Reading a minibinder interface on a bacterial benzoate transporter

The target is a bacterial benzoate transporter, or possibly one domain of it: MIVTRETVESFLFHEADLLDAMQVEDWLGLWAPECCYWVPCNDRDANGTDPGRQVSIIYDDRARLEDRVHRLMSSAAHSQRPRSRMRRVVGNIRFESREDEVHTRSNFVLAELRRGRQEVWSGVSQHRLLPAGDRFTIKAKTVLLTQSDMAIDNLTFLL

The starting design is a 74-residue minibinder: MKVLLKFDGKVIQNVELGADELEGVKTYELASPDNYYEVTVKRVGDSVILSAWNLNKKEPADEFLKRLSVEKLN

A model of the two together, with the target as the first chain:
């Protein structure tokens, strides 16, 4: 595939659509067989000097990511909790090609409506994308949340 | 009651614990490079108790728990 602004944006917007719709199995299908999904607890020091000293909200290899998606699917099927309605905007998209990867950086703002209350989430998403035929696959995604020290119970949706 | 949950001295969560049994307990999933942990922050009177469970090995996470602490906010 030819890597252009249009193809990068189309992929990021497609991912956002899947996430907003809670189509988590389709979203998992965007990921490479070996991958990393990372949401650190502190966005100011995501690449600290000692990896063994970091804890994260999410730090998934492929196997853990599959488990997370399956838990979300199971929760949605059997939960008595109202599911969140979500709409996110992805913008300020920057990208560059590095060897056989495309590295992207984008901002997002997400409105979550749950039980008649609206919450706003925001942050920076960093993707490492592999061009594969006529599509991209996600090798790595890091989400740096603006609310770095929030009290976050178990997430019921994906970032 | 408001407390700061810390890992190796660094704040990782702001926790609000109510006085009743349901609002007096919060749980968090936290990931290290090797394992996922379930951390429980529980209010008992004016005190806070931490516990940690290793979700991968399905056992208490004693070494991980030693790196956790709380600070009450005045």
């Amino acid at each position: 595939m030819i890597v252009t602004r249009e193809t990068v944006e189309s992929f990021l917007f497609h991912e956002a659509d899947l996430l907003d719709a809670m189509q988590v199995e389709d979203w998992l299908g965007l990921w490479a067989p070996e991958c990393c999904y990372w949401v650190p607890c502190n966005d100011r020091d995501a690449n600290g000097t000692d990896p063994g000293r970091q804890v994260s909200i999410i730090y998934d290899d492929r196997a853990r990511l599959e488990d997370r998606v399956h838990r979300l699917m199971s929760s949605a099927a059997h939960s008595q909790r109202p599911r969140s309605r979500m709409r996110r905007v992805v913008g300020n998209i920057r990208f560059e090609s590095r060897e056989d990867e495309v590295h992207t950086r984008s901002n997002f703002v997400l409105a979550e409506l749950r039980r008649g209350r609206q919450e706003v989430w925001s942050g920076v998403s960093q993707h490492r994308l592999l061009p594969a035929g006529d599509r991209f696959t996600i090798k790595a995604k890091t989400v740096l949340l603006t609310q770095s020290d929030m009290a976050i119970d178990n997430l019921t949706f994906l970032l | 009651m408001k407390v700061l949950l810390k890992f190796d001295g660094k704040v990782i969560q702001n926790v609000e614990l109510g006085a009743d049994e349901l609002e007096g307990v919060k749980t968090y999933e936290l990931a290290s490079p090797d394992n996922y942990y379930e951390v429980t922050v529980k209010r008992v009177g004016d005190s806070v108790i931490l516990s940690a469970w290793n979700l991968n090995k399905k056992e208490p996470a004693d070494e991980f728990l030693k790196r956790l602490s709380v600070e009450k906010l005045n």

The site centers on a target strand running from Ser56 to Asp60. Nearby loops present the nonpolar Cys41 and Val55, the acidic Asp45 and the stretch from Ser148 to Asp153, while Arg64, Arg68 and Arg71 form a positively charged helical patch. The structures here are models, so every effect on binding should be read as a prediction, not a measurement.

Each trial mutates the best design so far, called the parent, and is compared with it. Mutations carry forward only when the variant ranks higher.

Trial 1. What does L30G do? The binder's Leu30, in its third strand, only grazes the target's Cys41 and Ser56.

Result: The variant ranks far lower, and the model cannot place it reliably on the target. Such light contacts do not explain the loss. Flexible glycine may destabilize the strand that pairs with the target.

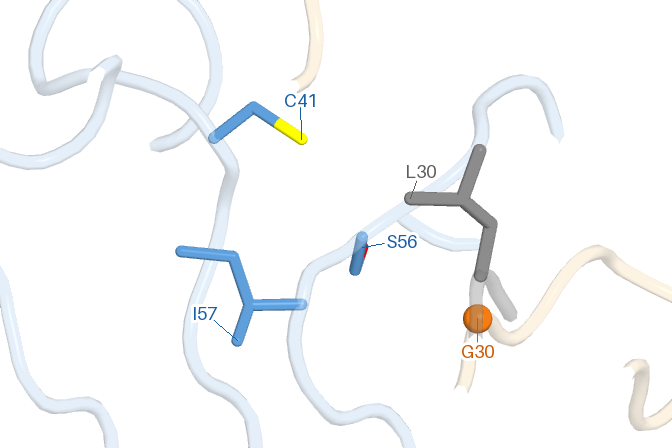
L30G is shown near Cys41, Ser56 and Ile57, with the old side chain gray, the new one orange and these target residues blue. Only one of the repeated predictions is pictured each time, with dashes for its possible hydrogen bonds; a bond that most other predictions lack is treated as absent in the text.

Trial 2. How does A31L fare? Also in the third strand, the binder's Ala31 forms a backbone-to-backbone hydrogen bond with the target's Ser56 and rests against Ser56 and Tyr59.

Result: Predicted affinity falls sharply, and no trustworthy bound structure emerges. Leucine probably needs more room than the closely paired strands allow.

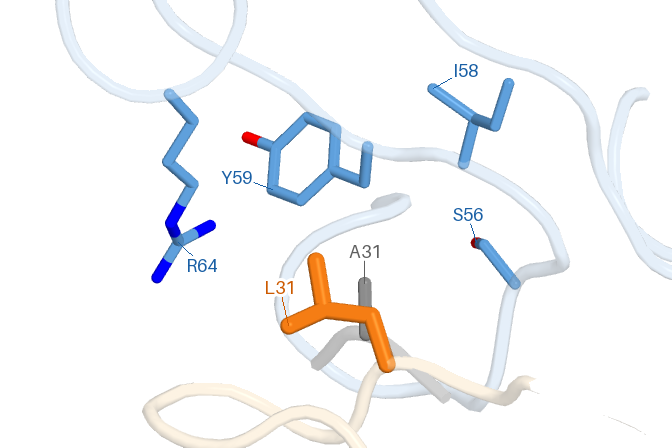
A31L is shown beside the target's Ser56, Ile58, Tyr59 and Arg64.

Trial 3. What happens with K10N/D34W? Lys10, in the binder's second strand, forms a salt bridge with the target's Asp45. Asp34, in a binder loop, hydrogen bonds through its backbone to the target's Arg64.

Result: The ranking is essentially unchanged. Asn10 gives up the bridge and just brushes the target's Arg44, while Trp34 keeps the backbone bond. Neither original side chain seems essential, though the two effects could offset each other.

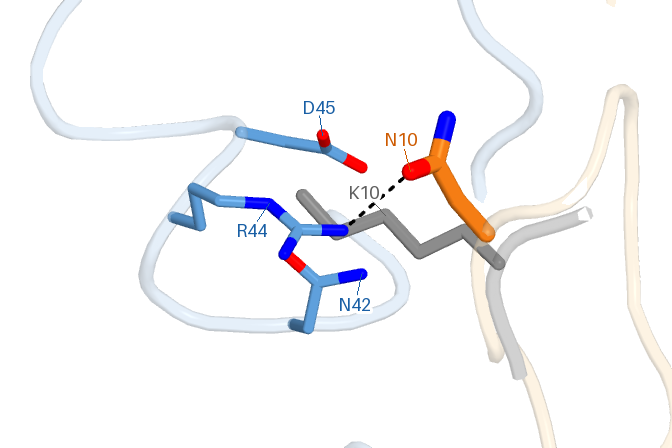
K10N is shown with the target's Asn42, Arg44 and Asp45.

Trial 4. What about Q13I/R67E? The binder's Gln13, in the second strand, hydrogen bonds to the target backbone at Met150, Ala151 and Ile152. Arg67, in the binder's helix, lightly contacts the target's Arg53.

Result: Predicted affinity holds about level. Ile13 lies against the target's Ala151, and Glu67 has no lasting contact. Nonpolar packing may make up for the lost hydrogen bonds.

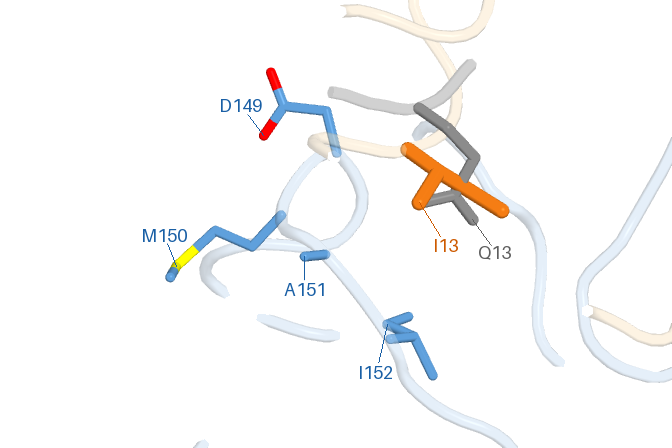
Q13I is shown alongside target residues Asp149 through Ile152.

Trial 5. Where does A31W rank? It puts tryptophan in place of the binder's Ala31, which pairs with the target's Ser56 and touches Tyr59.

Result: This is a large predicted loss, with no dependable binding arrangement. As with leucine, the likely cause is a bulky side chain forcing the strands apart.

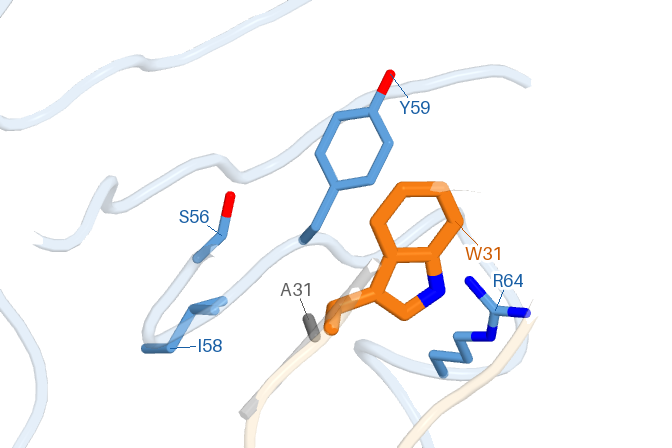
A31W is shown beside the target's Ser56, Ile58, Tyr59 and Arg64.

Trial 6. What does Q13L/N56D do? The binder's Gln13 bonds to the target backbone from Met150 to Ile152, while its loop residue Asn56 scarcely reaches the target's Arg64.

Result: The variant ranks higher and becomes the parent. Asp56 forms a salt bridge with Arg64, and Leu13 has no persistent target contact. The binder's Asn14 and Tyr28 gain hydrogen bonds to the target's Ile152 backbone, and its Lys26 pairs with the target's Asp153, while some packing against the target's Val55, Ser56 and Tyr59 is lost. A negative charge beside the arginine patch is a plausible reason for the gain, but this trial cannot separate the two mutations.

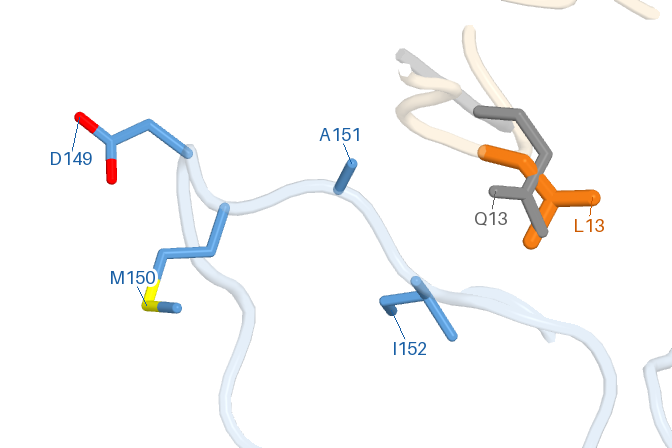
Q13L is shown alongside target residues Asp149 through Ile152.

Trial 7. How does N14R fare? In this parent, the binder's second-strand Asn14 hydrogen bonds to the target's Ser148 backbone and pairs backbone to backbone with Ile152.

Result: Predicted binding is about the same. Arg14 keeps the Ile152 bond, which needs no particular side chain, and trades the Ser148 bond for packing against the target's Asp149, apparently an even exchange.

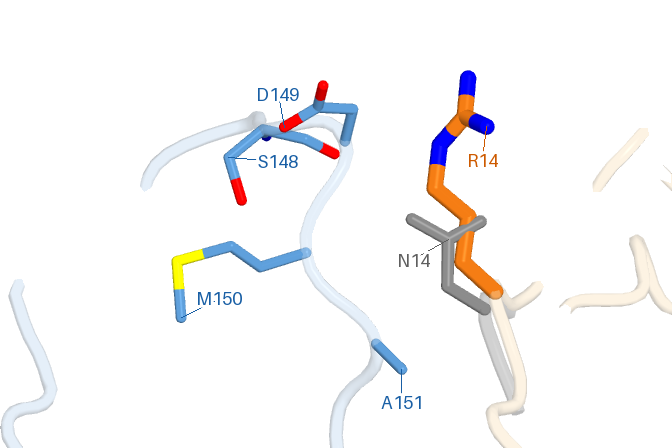
N14R is shown with target residues Ser148 through Ala151.

Trial 8. What happens with E29M? The binder's Glu29, in the third strand, forms a salt bridge with the target's Arg71.

Result: Predicted binding is weaker. Met29 only skims the target's Ser56, Ile57, Arg71 and Asn154. The binder also loses its bonds to the target's Ile152 and its bridge to Asp153, although its Tyr28 settles against the target's Ala151. A neutral side chain probably suits the positive patch less well than an acid.

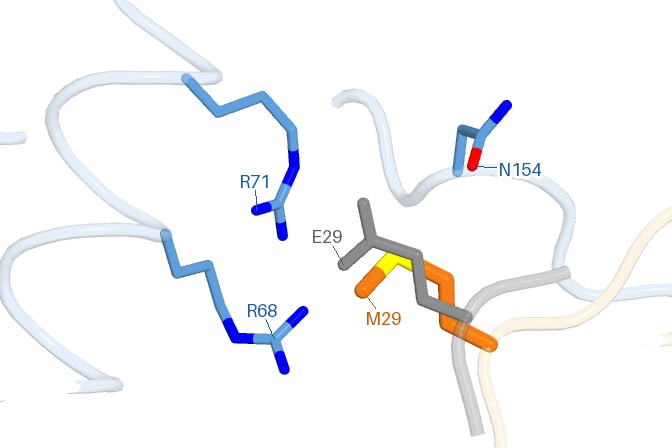
E29M is shown near the target's Arg68, Arg71 and Asn154.

Trial 9. What about P33N? The binder's Pro33, in the loop after the third strand, now makes only faint contact with the target's Gln54 and Tyr59.

Result: Predicted affinity rises, and P33N joins the parent. Asn33 merely brushes the target's Pro51 and Gly52, which does not explain the gain. Elsewhere, the binder's Phe7 and Ile12 gain packing against the target's Arg53 and Val55 respectively, and its Thr27 backbone bonds to the target's Asn154. The binder's Ala31 and Phe64 lose their packing. Removing proline's rigid ring may let the binder settle differently.

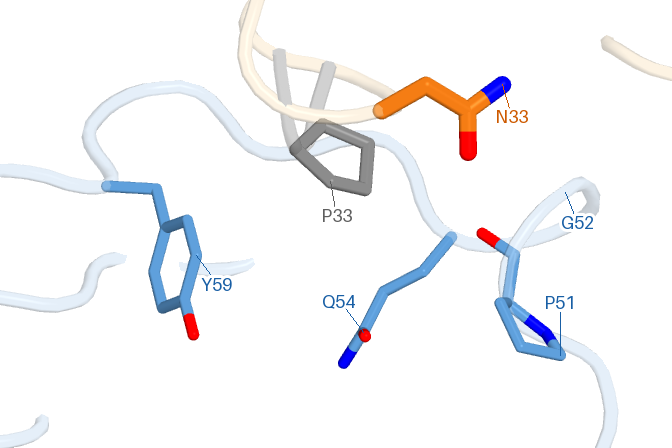
P33N is shown with the target's Pro51, Gly52, Gln54 and Tyr59.

Trial 10. Where does S32F rank? The binder's Ser32, at the end of the third strand, hydrogen bonds to the backbone of the target's Gln54.

Result: It ranks higher and is carried forward. Phe32 lies across the target's Arg53, Gln54 and Val55. The binder's Asn33 gains a backbone pairing with the target's Gly52, and its Phe64 returns to Val55, while its Phe7 leaves Arg53 and its Arg67 loses a bond to Gly52. Covering this loop with an aromatic ring seems worth more than serine's hydrogen bond.

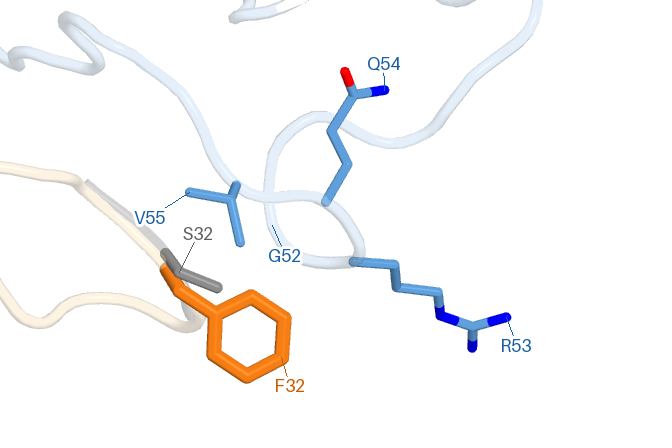
S32F is shown beside target residues Gly52 through Val55.

Trial 11. What does K10V do? The binder's Lys10 both rests against the target's Asp45 and forms a salt bridge with it.

Result: There is no clear change in predicted affinity. Val10 makes only glancing contact with the target's Asn42. The bridge may contribute little, as is common when water competes for the charges.

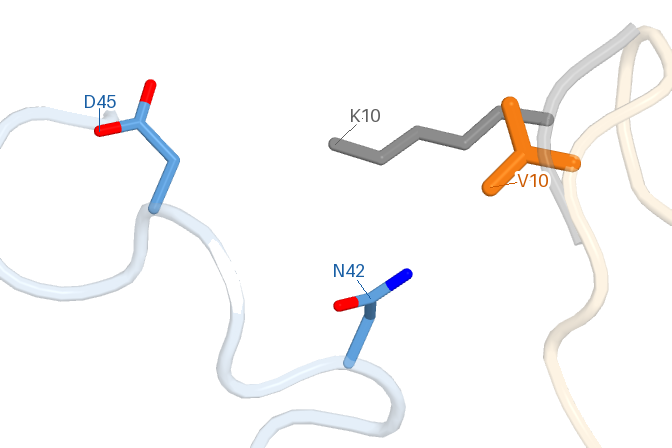
K10V is shown near the target's Asn42 and Asp45.

Trial 12. How does A31G fare? In this parent, the binder's Ala31 meets the target through its backbone bond with Ser56.

Result: Predicted affinity is lower. Gly31 keeps that bond, and the binder's Tyr28 even gains one to the target's Ile152 backbone, so the contacts do not account for the loss. Alanine may be small enough to fit while holding the strand steadier than glycine can.

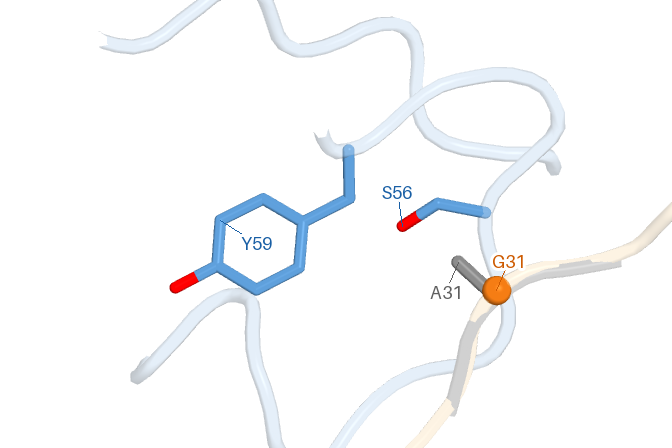
A31G is shown beside the target's Ser56 and Tyr59.

Trial 13. What happens with N14R in the current parent? Here the binder's Asn14 only grazes the target's Asp149.

Result: The variant again ranks about level with its parent. Arg14 lies against Asp149 and bonds to the target backbone at Ser148 and Ile152, and the binder's Tyr28 also bonds to Ile152. The cost of ordering a long, flexible side chain may cancel these additions.

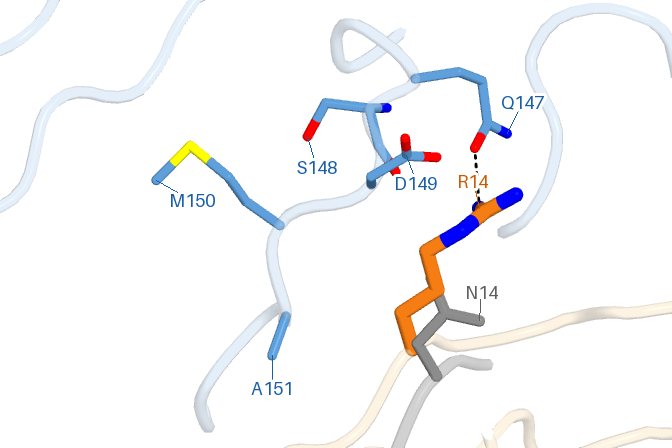
N14R is shown with target residues Gln147 through Ala151.

Trial 14. What about F32Y? It adds a hydroxyl to the binder's Phe32, which covers the target's Arg53, Gln54 and Val55.

Result: Predicted binding stays much the same. Tyr32 covers the same residues, suggesting that the shared ring does the work.

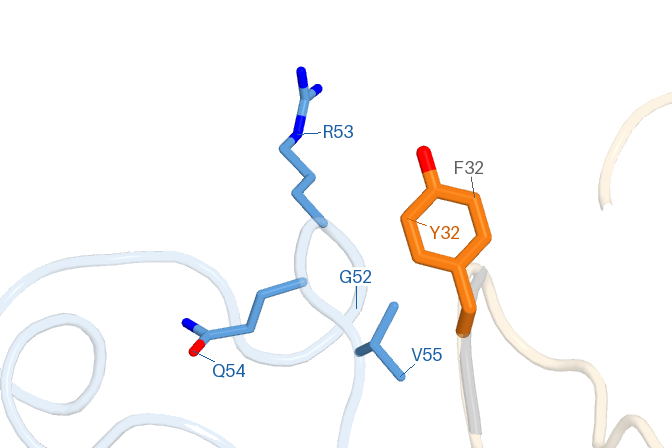
F32Y is shown beside target residues Gly52 through Val55.

Trial 15. Where does N14Y/Y28F rank? The binder's Asn14 and third-strand Tyr28 make marginal contact with the target's Asp149 and Asp153, respectively.

Result: It roughly ties with the parent. Tyr14 rests against the target's Ser148 and Asp149, and Phe28 against Asp153, while the binder's Lys10 loses its salt bridge. Rings may gain little from covering such polar residues.

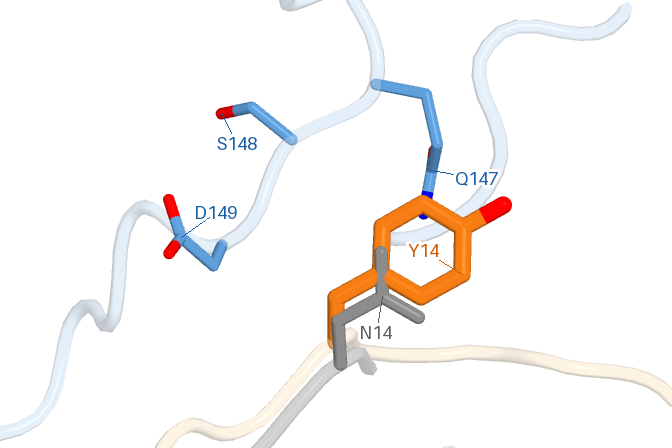
N14Y is shown near the target's Gln147, Ser148 and Asp149.

Trial 16. What does D56Q do? The binder's loop residue Asp56 forms a salt bridge with the target's Arg64.

Result: Predicted affinity falls. Gln56 hardly contacts Arg64, and the bridge from the binder's Lys10 to the target's Asp45 also goes. Since that second bridge appears dispensable in other trials, the missing charge at position 56 is the likelier cause. This also supports a role for N56D in trial 6.

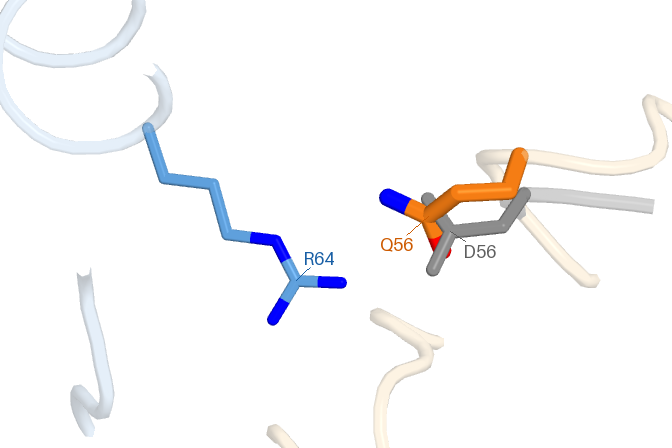
D56Q is shown with the target's Arg64.

Trial 17. How does the combination K10V/F32Y fare? The binder's Lys10 pairs with the target's Asp45, and its Phe32 spans the target's Arg53 through Val55.

Result: Predicted affinity is about unchanged, as with each mutation alone. Val10 just brushes the target's Asn42, and Tyr32 preserves the ring's packing, with no sign that the mutations influence each other.

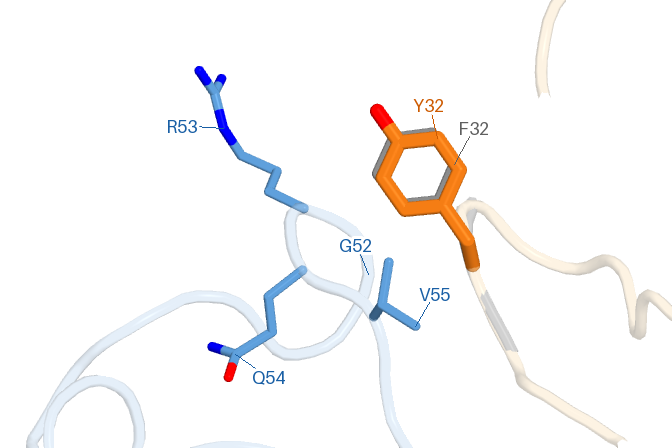
F32Y is shown with the target's Gly52, Arg53, Gln54 and Val55.

Trial 18. What happens with F7L? The binder's Phe7, in the first strand, sits against the target's Val55.

Result: The mutation brings a predicted loss. Leu7 still reaches Val55, but the binder's Phe64 no longer packs there. The larger ring may help organize the nonpolar cluster around that valine.

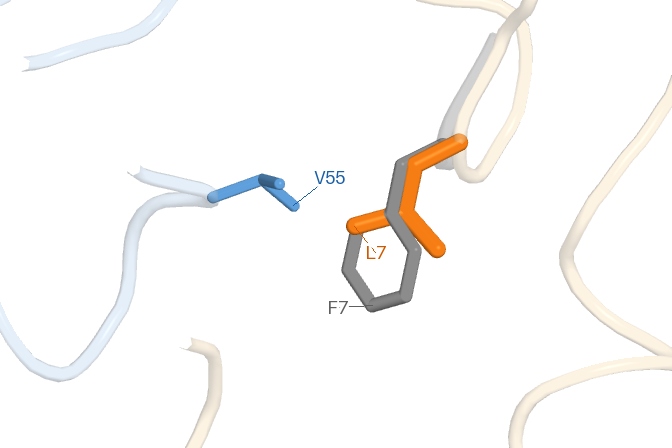
F7L is shown beside the target's Val55.

The best design overall comes from trial 10, carries Q13L/S32F/P33N/N56D and ranks far higher than the start, with a confidently modeled interface: MKVLLKFDGKVILNVELGADELEGVKTYELAFNDNYYEVTVKRVGDSVILSAWNLDKKEPADEFLKRLSVEKLN

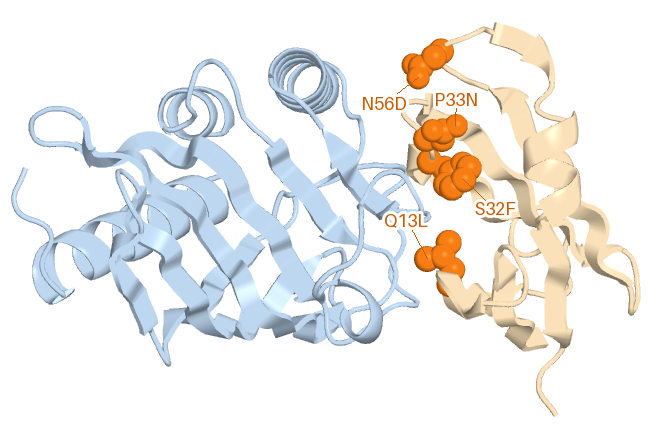
The final complex is shown with the target pale blue, the binder pale orange and the side chains that differ from the start as orange spheres.

Against this target, the predictions favor a steady binder strand paired with the target's Ser56. Keep Leu30 and Ala31 in that strand. Glycine ranks lower at either position, and leucine or tryptophan at 31 ranks far lower.

They also favor a nonpolar cluster around the target's Val55, built from the binder's Phe7, Ile12, Leu30, Phe32 and Phe64. Position 7 prefers phenylalanine to leucine, and position 32 takes phenylalanine or tyrosine about equally well. Next door at 33, asparagine is preferred to proline.

Facing the target's arginines, the predictions favor acids at binder positions 29 and 56, where the neutral replacements rank lower, although Glu29's bridge is not a steady contact in the final model. The binder's Tyr36 also engages this region, hydrogen bonding to the target's Asp60, Arg68 and Tyr59 backbone, but no trial tests it.

Binder positions 10 and 14 tolerate varied side chains, and gaining or losing their contacts hardly moves predicted affinity. What the predictions discourage is crowding or loosening the paired strand, thinning the cluster around Val55, and removing negative charge opposite the arginine patch.